Researcher: The target is a transcriptional regulator from Pedobacter, possibly just one domain of it: MTNHIGQNIRSLRKKQNWSQEKVAKGLEISIPAYSKIETGITDINIDRLHQIAAFFNVSVVDILIDEQAGSKSQEQGMITELKAKLAKREEEYIQLQAKIIDLYEKLKKI

The starting nanobody, numbered sequentially along its chain, is: QVQLQESGGGLVQPGGSLRLSCTASESLSSLFNVGWYRQISGKERELVARIIGKAGITDYSDSVKGRFTITRDNTKNTVYLQMNSLKRGDTAVYYCNAIKLLPGGNEYIWGQGTQVTVSS

How does it sit?

Modeller: Every structure and outcome here is computed, and none is measured. The nanobody covers a largely helical patch. Its F32, I52, I57, I99 and L101 rest against target side chains, chiefly Q51, A54 and F55, while D59 meets target W18. Binder N33 and R50 hydrogen-bond to the backbone around target A54, and framework Y37 bonds to target N57. CDR3 also reaches target D47 and H50.

Researcher: What does F32->V do in CDR1?

Modeller: The phenylalanine lies against target Q51, A54 and F55. Replacing it brings a large predicted loss, and the mutant cannot be placed reliably. Valine is probably too short to cover the same surface.

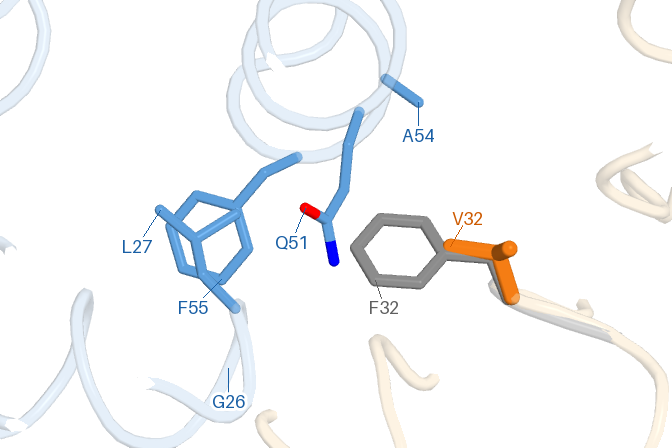
F32->V overlaid on the earlier pose near target Q51, A54 and F55, with the old side chain gray, the new one orange and target residues blue. The close-ups each come from a single predicted structure, whose polar contacts are dashed; only those that persist from model to model count as bonds in the text.

Researcher: And its neighbour, N33->Y?

Modeller: N33 hydrogen-bonds to the backbone of target A54. Predicted affinity falls sharply, and no dependable pose emerges. A bulky ring may not fit so close to the target's main chain.

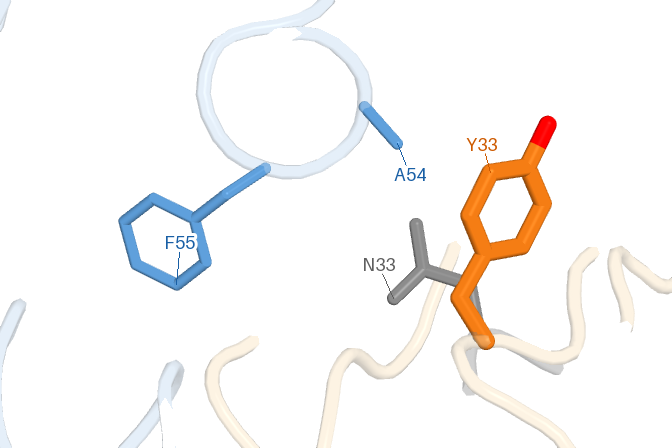
N33->Y beside target A54 and F55.

Researcher: What about G104->N in CDR3?

Modeller: The glycine's backbone forms a hydrogen bond with target D47. This mutant is a poorer predicted binder, with an uncertain placement. Glycine allows backbone angles that other residues find costly, which this loop may need.

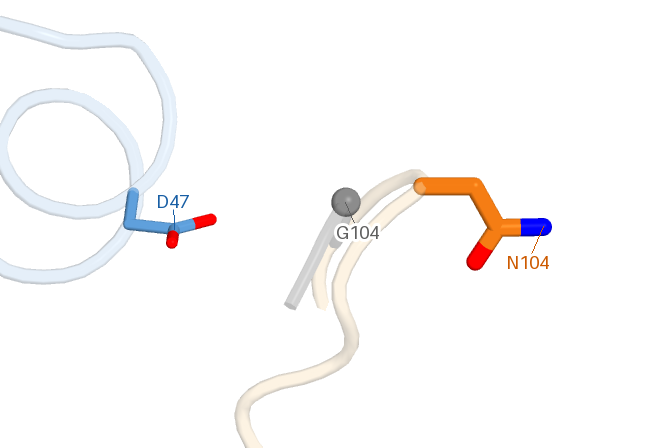
G104->N beside target D47.

Researcher: How does I52->L fare in CDR2?

Modeller: I52 sits against the ring of target F55. Leucine is inferior by the score and gives no trustworthy pose. The two residues are equal in size, so the position of the branch probably matters.

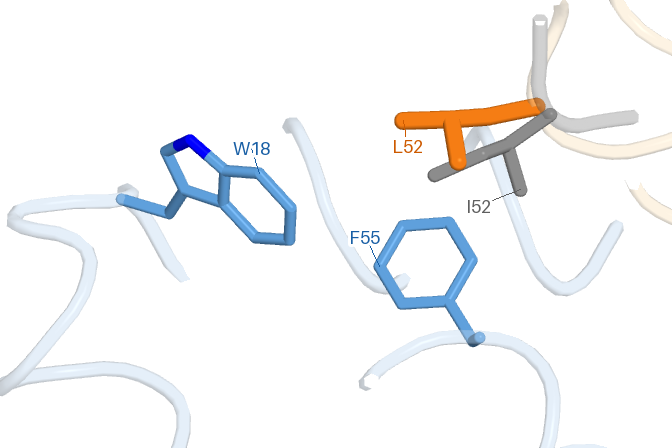
I52->L near target W18 and F55.

Researcher: And Y108->F in CDR3?

Modeller: Y108 has no persistent contact with the target. The mutant is predicted to bind far more weakly, and its position is unresolved. The contacts don't explain this, though the hydroxyl might support the nanobody's own loop.

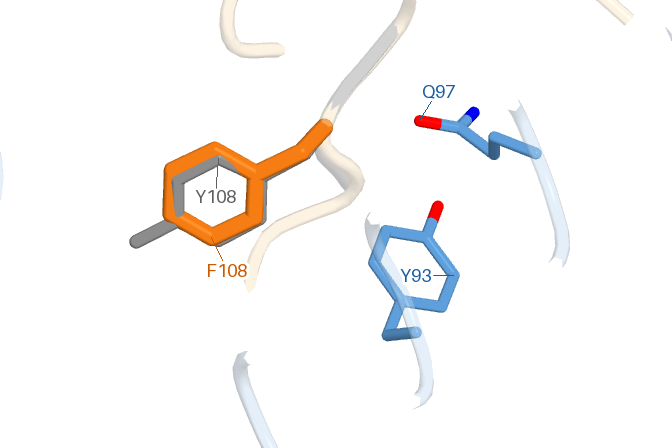
Y108->F overlaid on the earlier pose, with target Y93 and Q97.

Researcher: What happens with F32->Y?

Modeller: This is again the ring against target Q51, A54 and F55. The replacement is a predicted gain, and the mutant becomes the current lead. Tyrosine keeps those contacts and adds a hydrogen bond to the backbone of target G26. The likely benefit is a polar anchor that costs none of the aromatic packing.

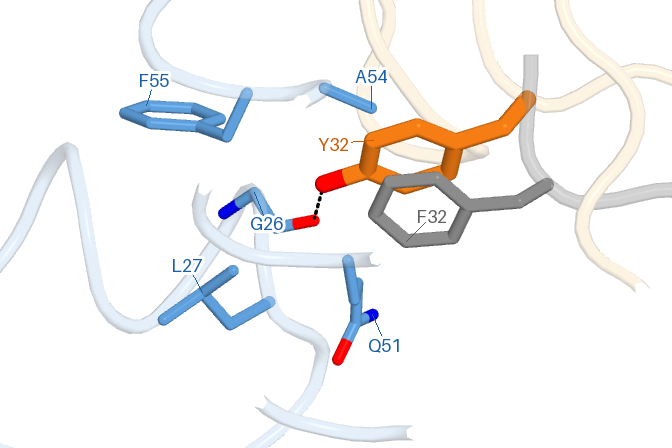
F32->Y among target G26, Q51, A54 and F55.

Researcher: With Y32 in place, what does N106->S do in CDR3?

Modeller: N106 leans on target H50 and hydrogen-bonds to its backbone. Predicted affinity rises, so S106 joins Y32 in the current lead. Serine only grazes H50, and the pose shifts. Perhaps the smaller residue lets the nanobody settle more comfortably, but the lost contacts alone don't account for the gain.

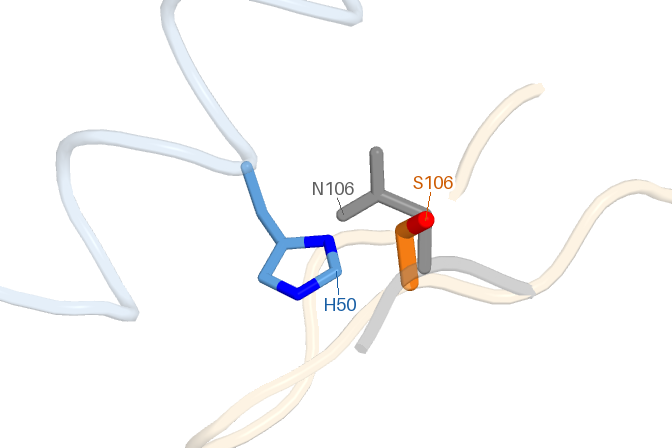
N106->S beside target H50, with the old binder overlaid on the new pose.

Researcher: What about K54->R in CDR2?

Modeller: The lysine rests against target E28. The score is essentially unchanged, so K54 stays. Arginine forms a salt bridge with E28, but surface charge pairs compete with water and may yield little net benefit.

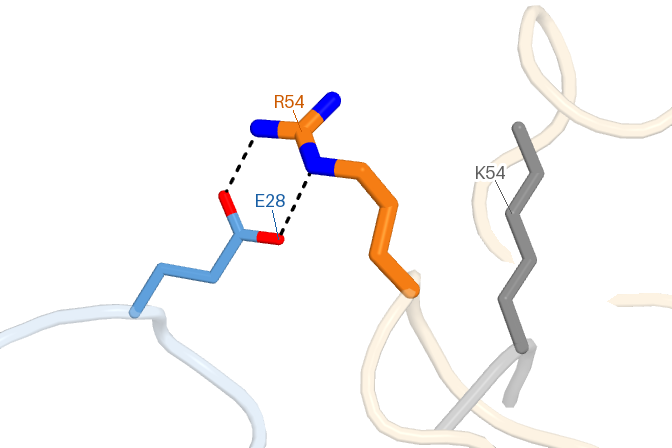
K54->R beside target E28.

Researcher: And K54->P?

Modeller: Starting from the same lysine contact with target E28, predicted affinity holds level, and the current lead stands. Proline also lies against E28. With lysine, arginine and proline so alike in outcome, positive charge seems unnecessary here.

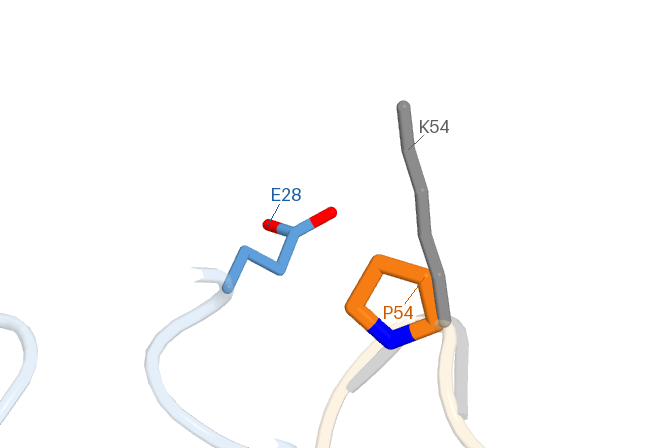
K54->P beside target E28, with the old binder overlaid on the new pose.

Researcher: How does I52->V compare?

Modeller: Isoleucine supplies a nonpolar contact with target F55. The mutant is predicted to bind more weakly than the current lead. Valine still meets F55 and has the same early branching, but with one carbon fewer it probably fills the space less well.

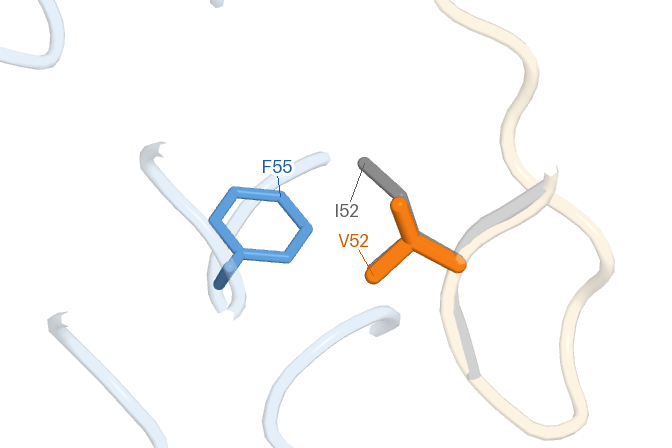
I52->V beside target F55, with the old binder overlaid on the new pose.

Researcher: What does G104->Y do?

Modeller: It replaces the glycine whose backbone bonds to target D47. The result is far inferior by the score, without a credible pose. A large ring could crowd the interface as well as restrict the loop.

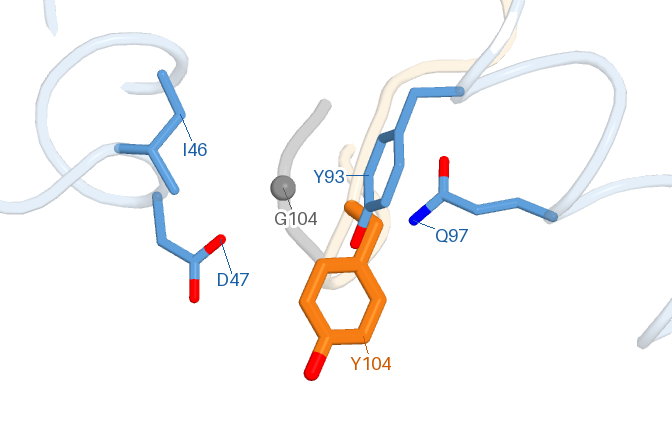
G104->Y overlaid on the earlier pose, with target I46, D47, Y93 and Q97.

Researcher: And next door, G105->S?

Modeller: G105 only brushes target D47 and H50. There is no appreciable predicted change, and the glycine is kept. Serine makes faint contact with H50, suggesting this position contributes little.

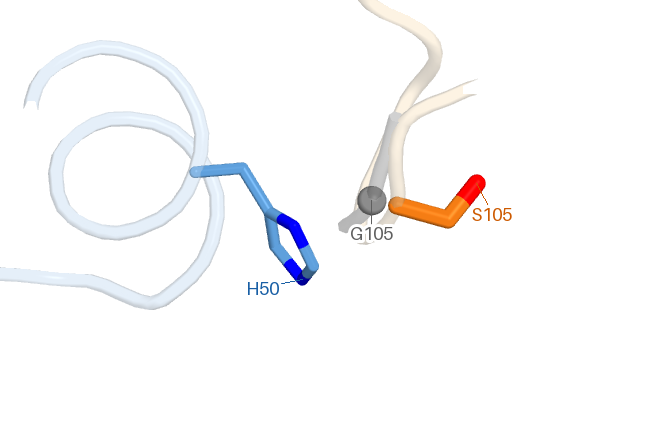
G105->S near target H50, with the old binder overlaid on the new pose.

Researcher: What comes of N33->T?

Modeller: The asparagine still holds its hydrogen bond to the backbone of target A54. The mutant is a better predicted binder and becomes the current lead, carrying Y32, T33 and S106. Threonine gives up that bond and scarcely meets A54. Given the tyrosine result, a compact side chain may matter more here than the bond does.

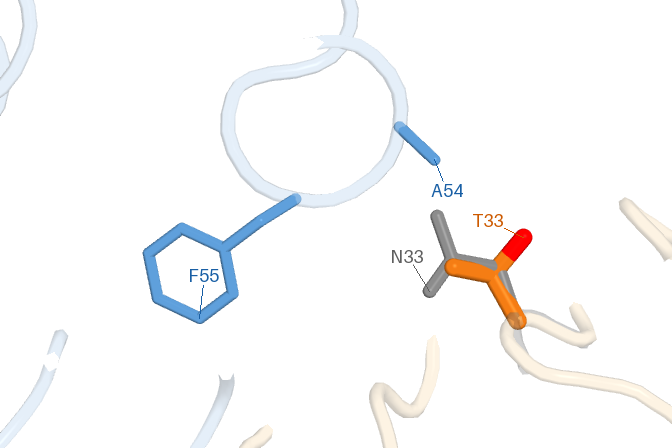
N33->T beside target A54 and F55.

Researcher: On that background, what about G104->L?

Modeller: Glycine again offers its backbone bond to target D47. Leucine gives a predicted loss, although it keeps the bond and adds contact with target I46. Since asparagine and tyrosine also do worse, I infer that a side chain here costs the loop more than it earns.

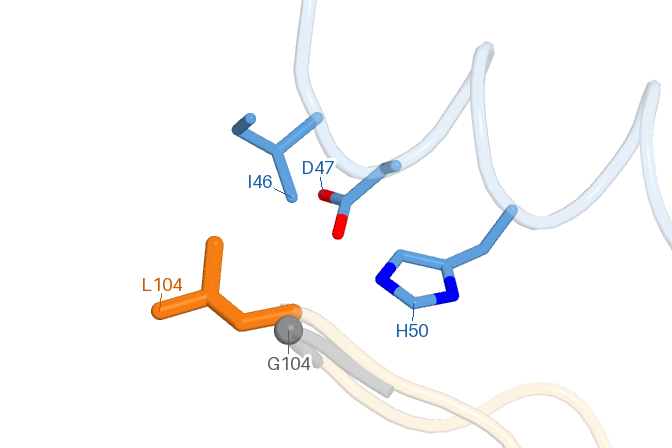
G104->L near target I46, D47 and H50, with the old binder overlaid on the new pose.

Researcher: How does I52->V behave now that T33 is present?

Modeller: I52 still lies against target F55. Predicted affinity falls once more. Valine keeps that contact, but the pose moves. Binder D59 gains a salt bridge with target K22 and leaves target W18, while binder R50 and I57 lose their packing against target N57 and K22, respectively. Isoleucine may therefore help seat the whole of CDR2.

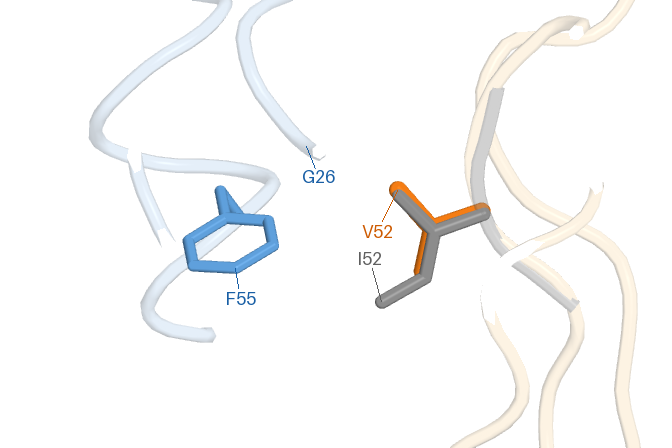
I52->V near target G26 and F55, with the old binder overlaid on the new pose.

Researcher: What about L101->I in CDR3?

Modeller: L101 presses against target Q51. The mutant is inferior by the score, so leucine stays. Isoleucine only skims target D47, H50, Q51 and A54. Branching nearer the backbone probably trades a snug fit for glancing contacts.

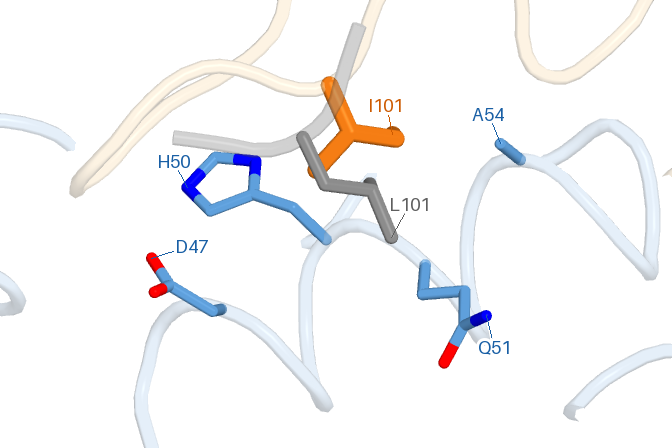
L101->I among target D47, H50, Q51 and A54.

Researcher: And G105->Y?

Modeller: The glycine has only fleeting contact with target D47 and H50. Predicted binding is about the same, and the current lead is retained. Even tyrosine hardly reaches H50, so side chains here probably point mostly into solvent.

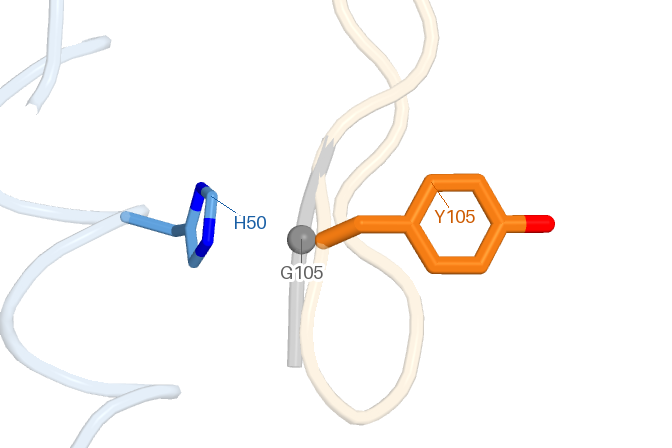
G105->Y near target H50, with the old binder overlaid on the new pose.

Researcher: Which design is best overall?

Modeller: The one combining F32->Y, N33->T and N106->S. It is far superior to the start by the score, though its predicted interface is only moderately confident. Its sequence is: QVQLQESGGGLVQPGGSLRLSCTASESLSSLYTVGWYRQISGKERELVARIIGKAGITDYSDSVKGRFTITRDNTKNTVYLQMNSLKRGDTAVYYCNAIKLLPGGSEYIWGQGTQVTVSS

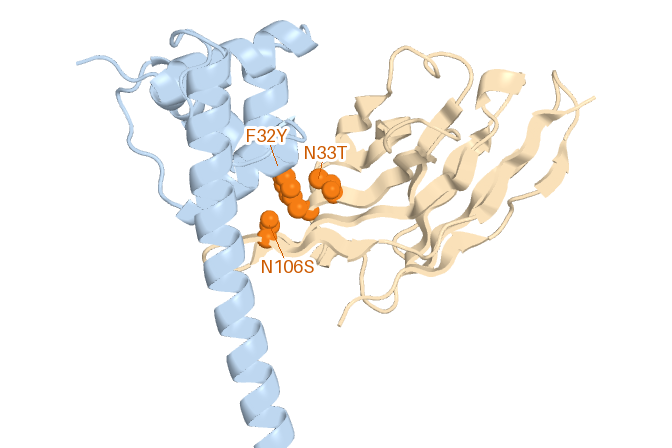
The whole final complex, with the target pale blue, the binder pale orange and the side chains that differ from the start as orange spheres.

Researcher: What does this target want from a binder?

Modeller: The predictions favor close-fitting cover of target Q51, A54 and F55. On the binder, that means tyrosine at 32, which also bonds to the target's G26 backbone, isoleucine at 52 and leucine at 101. They favor compact polar residues at 33 and 106, even at the cost of a hydrogen bond, and glycine at 104 beside target D47.

Binder Y37 and R50 supply further hydrogen bonds, and I57, D59 and I99 add packing, though no mutant tests them. Binder positions 54 and 105 tolerate the replacements tried, without predicted gain.

The predictions argue against losing the ring at 32, putting a bulky ring at 33, adding a side chain at 104, swapping similar aliphatic residues at 52 or 101, or removing the hydroxyl of Y108. An extra contact, even a salt bridge, does not by itself make a better predicted binder.